The starting design was a nanobody set against a mostly helical face of 2-amino-4-hydroxy-6-hydroxymethyldihydropteridine pyrophosphokinase, an enzyme of folate synthesis.

Target sequence: MSPNRSWRHAILGLGGNLGDPRRSMAEALRALDARSDCRVVAVSRLYRTPPWGKTDQDWFFNACAEVETTLDPEALLAACLDIERAMKRVRMERWGPRTIDIDLLTFGDLNRASATLTLPHPRMTERGFVLKPLADFAADLAVEGRTVIEWLGRADVTGIEVADESVEWWRAEE

Starting nanobody: DVQLQASGGGSVQAGGSLRLSCVASQNLYDFYAMGWYRQVPGSQRERVALILLDLIYYAGSVEGRFTISRDNAKNSIYLQMNNLKPEDSAVYYCRAEGSRRYWGQGTQVTVSS

Modelled complex:
Amino acid sequence: MSPNRSWRHAILGLGGNLGDPRRSMAEALRALDARSDCRVVAVSRLYRTPPWGKTDQDWFFNACAEVETTLDPEALLAACLDIERAMKRVRMERWGPRTIDIDLLTFGDLNRASATLTLPHPRMTERGFVLKPLADFAADLAVEGRTVIEWLGRADVTGIEVADESVEWWRAEE
Amino acid sequence: DVQLQASGGGSVQAGGSLRLSCVASQNLYDFYAMGWYRQVPGSQRERVALILLDLIYYAGSVEGRFTISRDNAKNSIYLQMNNLKPEDSAVYYCRAEGSRRYWGQGTQVTVSS
């Protein structure tokens, strides 16, 4: 660990709906936690929502996590993208389709607007499937002038339900 | 049922090298994570090296000195340990994770000053 690098806090949103999303999302968090420059410090419960339009599509799963990192925001985004791509490269025949999305929601108090990165995430204050898990550990976090719990009170959370009451769902069992 | 056979431990002087091997009883494509852990008496097992998906991670204390690799044709993973230090002395275990988590038996590494 480099003693001259400060650890920063970032909030991630995770989602998936193909194959075994619970396992894929847990593997993604374990991959981040395995890095020398990242630590997973909080994870929400696991949530699910029904498919859009009442189709036969699979349920969407969502969670949020807080990580500590010595990476800057662009490097953290790149690390998340590496994990997404690795999920697509893993052999599918044994484990089924493996796709997940990892969004960088906040990075400390930083405001960033570039072609590749907007912080805070531009749609997080509108998304019940982000706000509801995020409130599990960051209800008092201020984003764009309101706390997460305040934004949650304004958001549509219809159909969102807890899929796992534990905040340890992401850890490997012994 | 999955069995993991770890081997290659031994005694070496500081600065020396060892190569650990772990042979799985089935195809390595059945596992999304494989790695090496070590334990000294009275302590918890600590992760040394991990292949998770196709990403590779090392503990900070071994980075640059240890290399994990896999050989799918031999159903094996390896840990090449170079520039060994007395602090690396431990029982080393391989682990694989697929539908369940599996541990190999330990192999002792002893590094003398």

All structures and binding outcomes here were computed, and none was measured. Numbering runs sequentially along each chain, without an antibody scheme.

The nanobody's CDR2 loop supplied much of the nonpolar contact: L52, L53, L55 and Y57 lay across the target's helices around A31 and A86. In CDR1, Y29 rested on the target's R91, and Y32 reached its E27 and R30. Salt bridges joined the binder's D30, D54, E97 and R101 to the target's R94, R89, R30 and E174, respectively.

## Y29L/D30N/L55V/S99N

With Y29L/D30N/L55V/S99N, predicted binding weakened. The swaps removed the ring beside the target's R91, neutralized the charge paired with its R94, shortened the leucine on its I83 and A86, and enlarged a peripheral CDR3 serine. The variant had no reliable pose, and no single swap can be blamed.

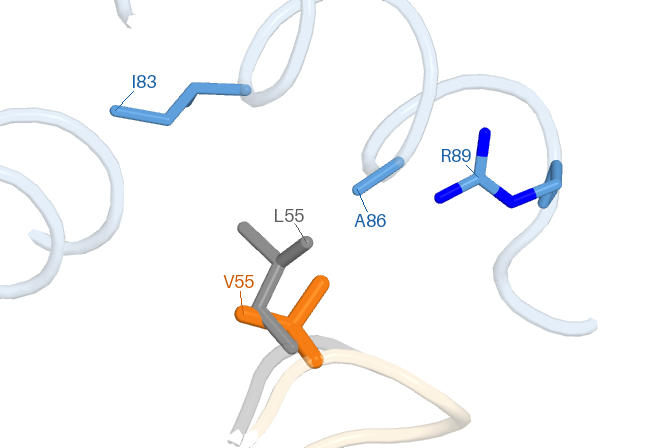
L55V overlaid on the earlier pose near I83, A86 and R89, with the old side chain gray, the new one orange and target residues blue. These views use one predicted model apiece and draw its polar contacts as dashes; the discussion ignores those that don't recur across predictions.

## Y57I

The binder with Y57I was expected to bind less tightly than the starting design. In CDR2, Y57 had covered the target's A31, A34 and R35 and hydrogen-bonded to the A31 backbone. Isoleucine offers neither a flat ring nor a hydroxyl, which may be why no convincing pose emerged.

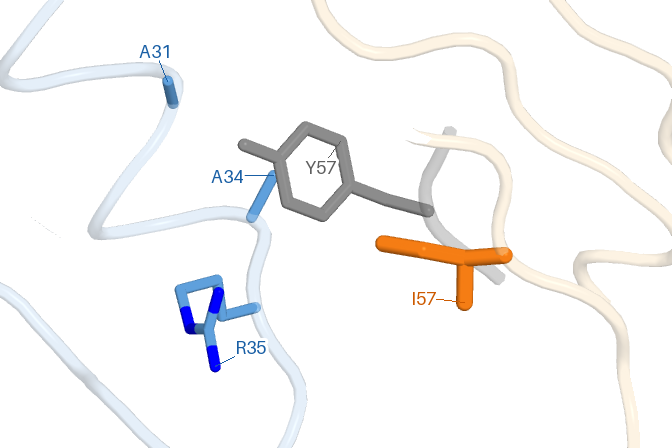
Y57I beside the target's A31, A34 and R35.

## L52W

The L52W variant looked like a worse binder in the prediction. L52 had sat against the target's R30 and A31. Tryptophan may be too bulky that close to the helix, though the pose was too uncertain to show a clash.

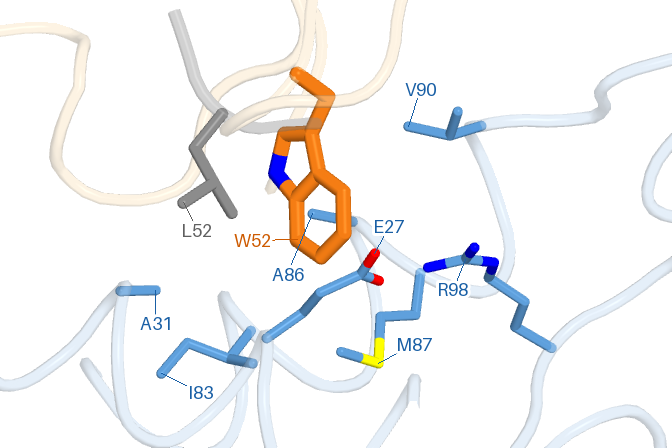
L52W with target residues including E27, A31, I83 and M87.

## D30G/L52F/E97F/R101Y

With D30G/L52F/E97F/R101Y, modelled binding fell. These swaps took away the charges paired with the target's R94, R30 and E174 and enlarged the binder's residue 52. Losing that charge complementarity is a plausible cause, but the swaps came together and left no dependable pose.

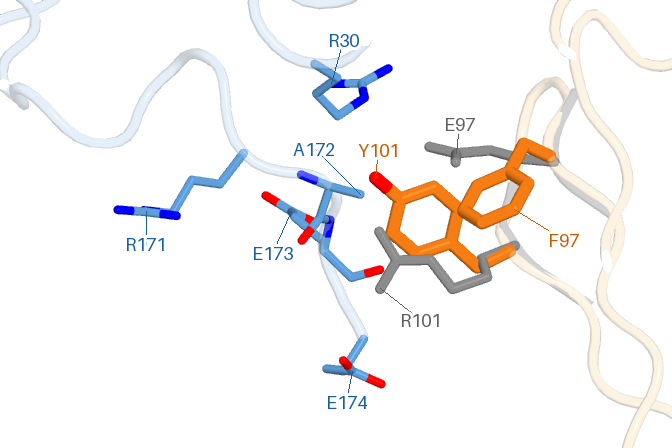
R101Y and E97F overlaid on the earlier pose near the target's R30 and R171 to E174.

## G98H

The binder with G98H was predicted to bind about as tightly as the starting design, which stayed in place. This CDR3 position hydrogen-bonded to the target's R23 through its backbone, and histidine kept that bond. Elsewhere, the binder's D30 lost its salt bridge to the target's R94, apparently at little net cost.

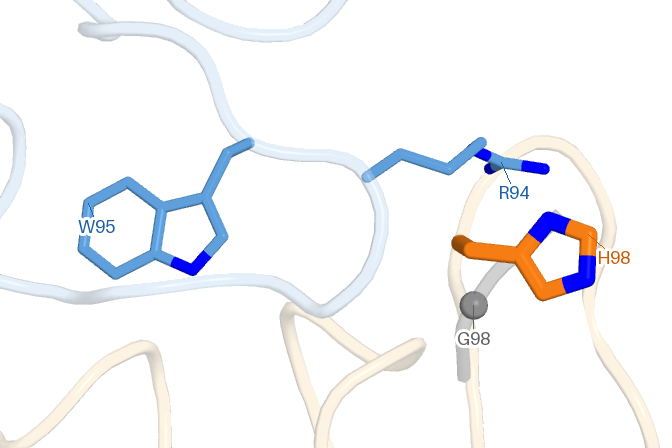
G98H with the target's R94 and W95.

## L55F

The L55F variant came out as a weaker predicted binder. L55 had nestled against the target's I83 and A86. Phenylalanine is also hydrophobic, but its broad, rigid ring may fit that spot poorly, and the variant could not be placed with confidence.

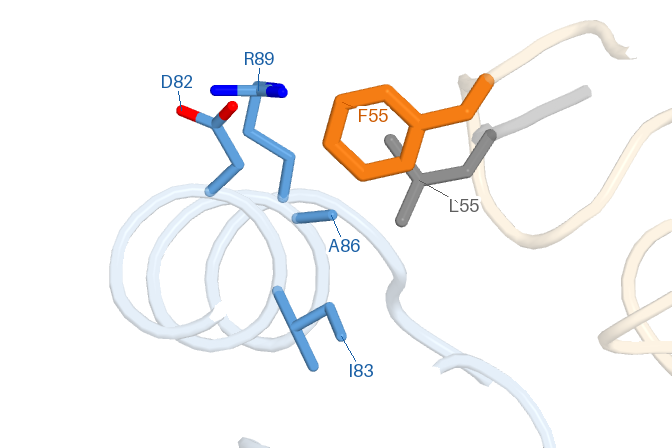
L55F beside the target's D82, I83, A86 and R89.

## D30Y/F31W/L53I/S99T

With D30Y/F31W/L53I/S99T, computed binding dropped. The binder gave up the charge facing the target's R94, and the leucine on its A86, M87 and V90 became an isoleucine, which branches nearer the backbone. The binder's F31 and S99 had made little or no contact. Without a trustworthy pose, the cause stayed open.

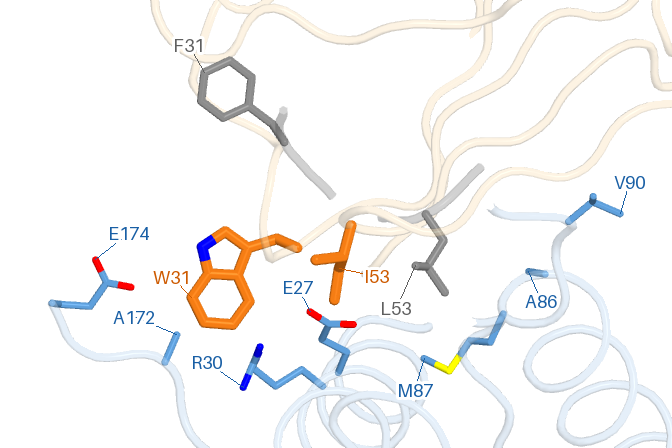
L53I and F31W with target residues including E27, R30, A86, M87 and V90.

## Y32R/A33V/L53K/S99K

The binder with Y32R/A33V/L53K/S99K was expected to hold the target less tightly than the starting design. It brought new positive charges to an arginine-rich surface, one replacing the tyrosine bonded to the target's R30 and another the leucine on its A86, M87 and V90. Repulsion seems plausible, but there was no clear pose, and the effect of A33V could not be separated out.

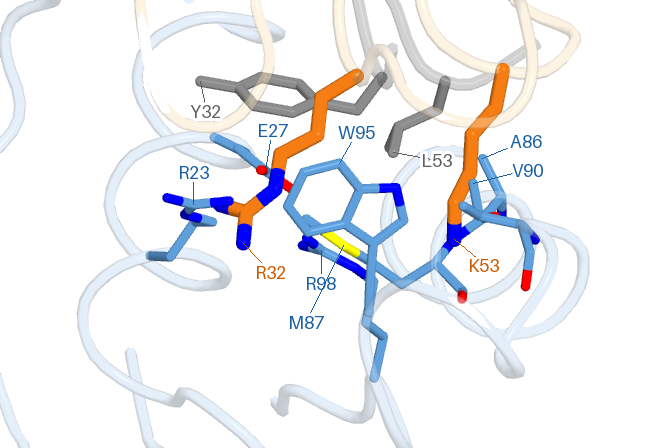
Y32R and L53K overlaid on the earlier pose near target residues including R23, E27, M87 and R98.

## A33I

The A33I variant looked like a better binder in the model and became the best design so far. In CDR1, A33 had made no steady contact, whereas isoleucine grazed the target's R30, A31 and A34.

Nearby, the binder's L55 gained contact with the target's D82, Y57 hydrogen-bonded to R35, and the G98 backbone switched its bond from R23 to R30. The larger side chain may have helped by reseating the loops as much as through its own light touch.

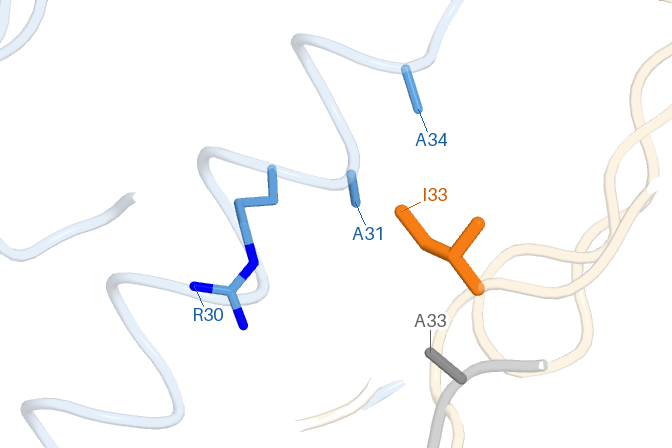
A33I beside the target's R30, A31 and A34.

## Y32F

With Y32F added to A33I, predicted binding improved greatly, making this the best design so far. The CDR1 ring still lay on the target's E27 and R30, but its hydrogen bond to R30 went with the hydroxyl. The binder's L52, E97 and R101 also lost contacts, with the target's A31, A172 and E173, respectively.

Those losses do not explain the gain. One possibility is that the hydroxyl cost more to strip of water than its bond repaid.

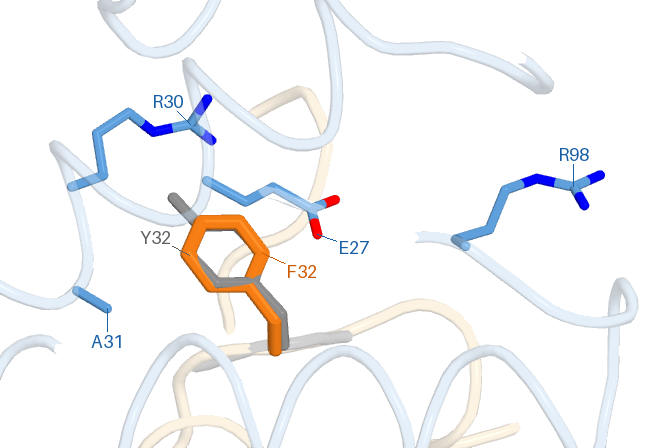
Y32F beside the target's E27, R30, A31 and R98.

## I33E/G98F/R100N/R101V

The binder with I33E/G98F/R100N/R101V was predicted to bind far less tightly than the A33I/Y32F design. Glutamate only brushed the target's R30, where isoleucine had packed. F98 reached the target's R23 and W95 but lost the backbone bond to R30, while N100 and V101 made only faint contact near E173.

The binder's R47, L50 and Y57 also lost interactions along the target's A34 to S36. The new aromatic contact apparently could not offset this broader loosening.

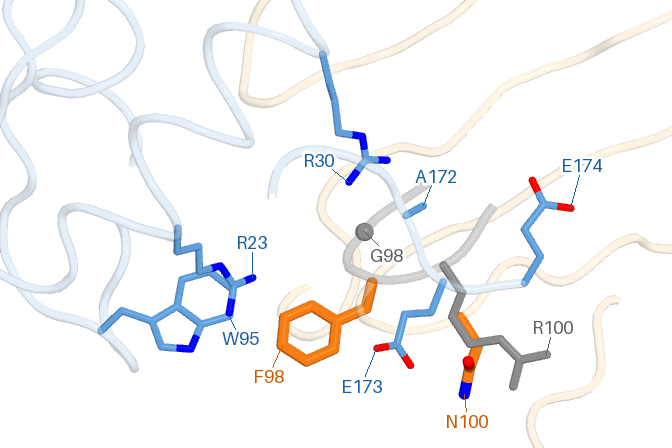
G98F and R100N with target residues including R23, R30, W95 and E173.

## D30Q/L52S/Y57R/S99F

The D30Q/L52S/Y57R/S99F variant was modelled as a much worse binder than the best design so far, with no credible pose. It shrank the leucine now resting on the target's A34 and put arginine opposite R35, where like charges could repel. It also altered the binder's lightly engaged D30 and enlarged S99, whose backbone had bonded to the target's E173. Any of these could have contributed.

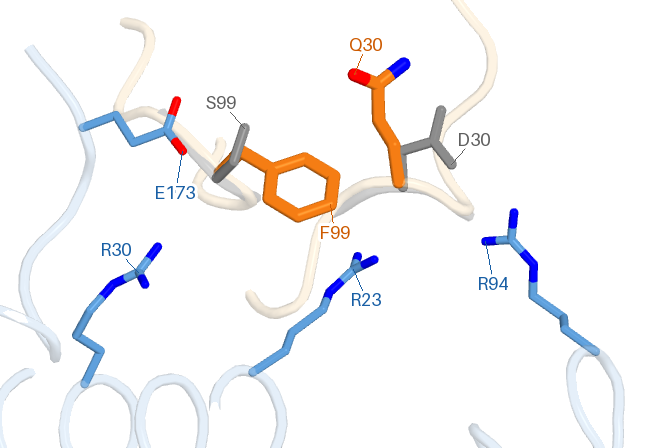
S99F and D30Q overlaid on the earlier pose near the target's R23, R30, R94 and E173.

## Y29F

With Y29F, predicted binding weakened sharply. In the best design so far, Y29 leaned on the target's R94, but phenylalanine merely skimmed M92. The binder's E97 gained packing on the target's R30, while framework residue R47 lost touch with S36. These shifts hardly account for so large a drop, but removing a tyrosine hydroxyl had opposite predicted effects at positions 29 and 32.

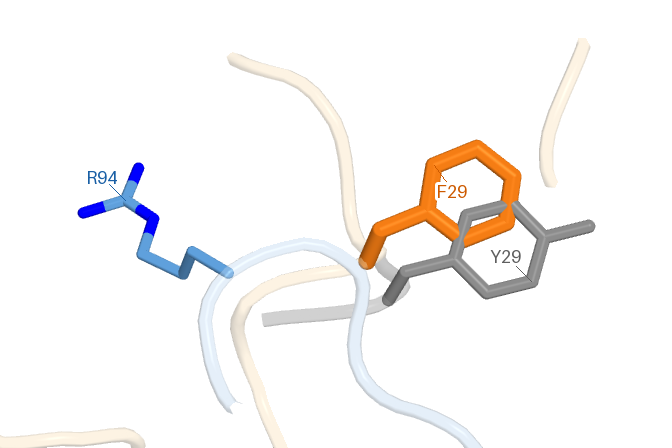
Y29F beside the target's R94.

## G98L

The binder with G98L was expected to bind much more weakly than the best design so far. The backbone bond to the target's R30 survived, and the binder's L53 and E97 gained packing on V90 and R30, though R47 again lost S36. The contacts leave the penalty unexplained. Since histidine was tolerated here in the starting design, glycine is not always required.

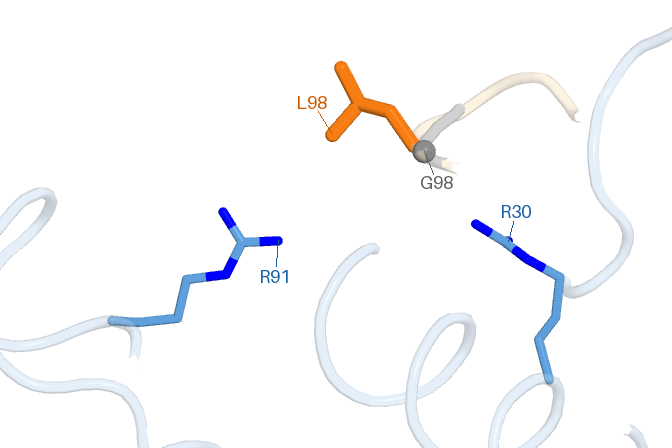
G98L with the target's R30 and R91.

## D30Y/Y57R/G98V/R100G

The D30Y/Y57R/G98V/R100G variant looked far worse than the best design so far in the prediction. Arginine again faced the target's R35, valine may have constrained the backbone bonded to R30, and glycine removed the side chain lying on E173. The binder's D30 had been only lightly involved. With no settled pose, the effects could not be untangled.

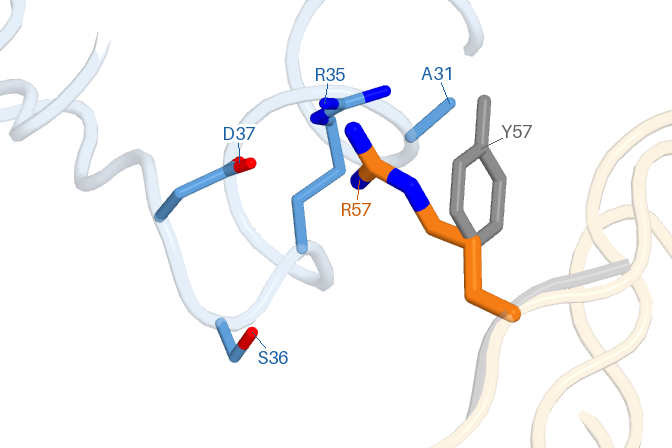
Y57R overlaid on the earlier pose near the target's A31, R35, S36 and D37.

## L55G

With L55G, computed binding fell steeply. Leucine had covered the target's D82, I83 and A86, and glycine made no steady contact. CDR2 seemed to shift: its L52 and L53 picked up the target's R35 and I83, and its D54 traded the salt bridge with R89 for one with R35. Together with L55F, this suggests that leucine is well sized to hold the loop here.

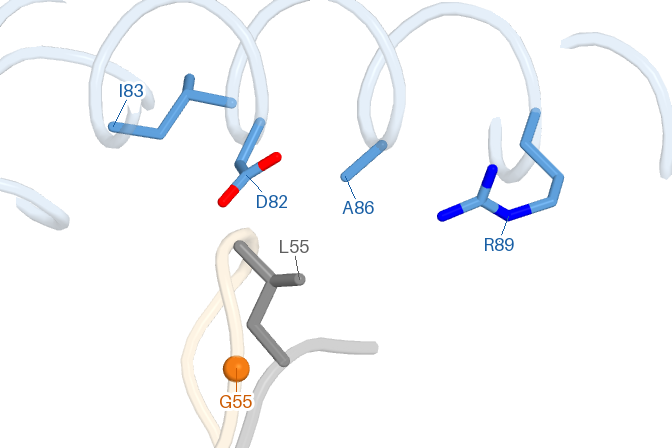
L55G beside the target's D82, I83, A86 and R89.

## Y29N/L53F/S99D/R100K

The binder with Y29N/L53F/S99D/R100K was predicted to bind more tightly than the A33I/Y32F design, and replaced it. Where L53 had touched the target's A86 and M87, phenylalanine also reached E27, A31, V90 and R98, spanning both helices. D99 kept the backbone bond to the target's E173 and added a salt bridge to R23. K100 stayed on E173, while N29 gave up R94 and only grazed M92.

Broader packing and the new charge pair are plausible reasons, though neither was tested alone. The combination also showed that Y29 was not indispensable.

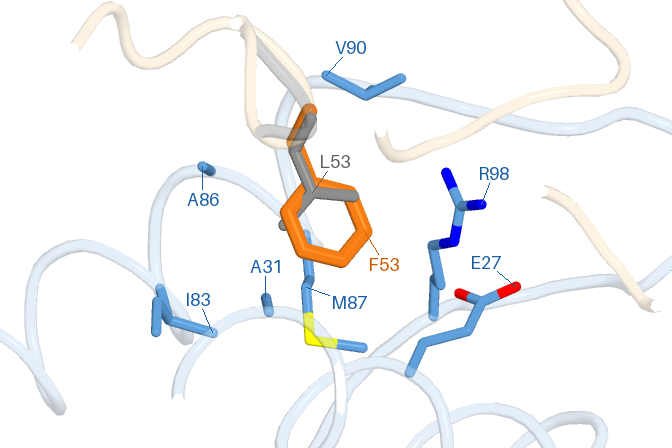
L53F among the target's E27, A31, I83, A86, M87, V90 and R98.

## What this target wants

The best design overall carried Y29N/Y32F/A33I/L53F/S99D/R100K. It was predicted to bind far better than the start, with a confidently modelled interface.

Final nanobody: DVQLQASGGGSVQAGGSLRLSCVASQNLNDFFIMGWYRQVPGSQRERVALILFDLIYYAGSVEGRFTISRDNAKNSIYLQMNNLKPEDSAVYYCRAEGDKRYWGQGTQVTVSS

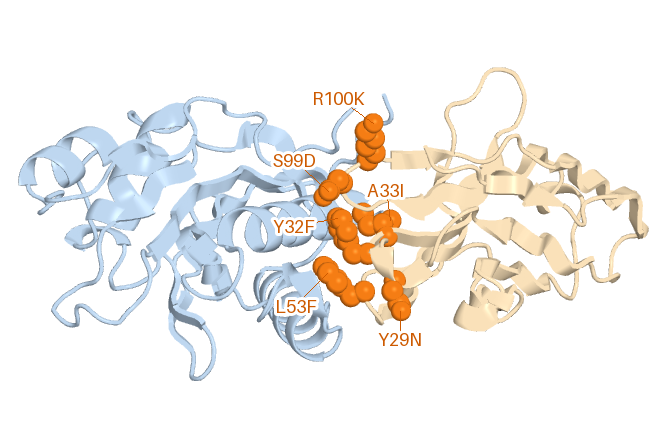
The final complex, with the target pale blue, the binder pale orange and side chains that differ from the start as orange spheres.

The predictions favor a nonpolar center on the binder. The clearest evidence supports phenylalanine at 32 and isoleucine at 33, both against the target's R30, and leucine at 55 on its I83 and A86. Tyrosine at 57 suits the target's R35, with the binder's R47 and L50 alongside on A34. Phenylalanine at 53 covers the span from the target's A31 to M87, though it succeeded only as part of a group.

Around that center, the favored design answers the target's arginines with acids: the binder's D30 with R94, D54 with R89, E97 with R30 and D99 with R23. The backbones of its residues 98 and 99 bond to the target's R30 and E173.

On the binder, the predictions argue against tryptophan at 52, phenylalanine or glycine at 55, isoleucine at 57, leucine at 98 and Y29F on its own. More tentatively, since those swaps came in groups, they discourage new positive charges facing the target's arginines.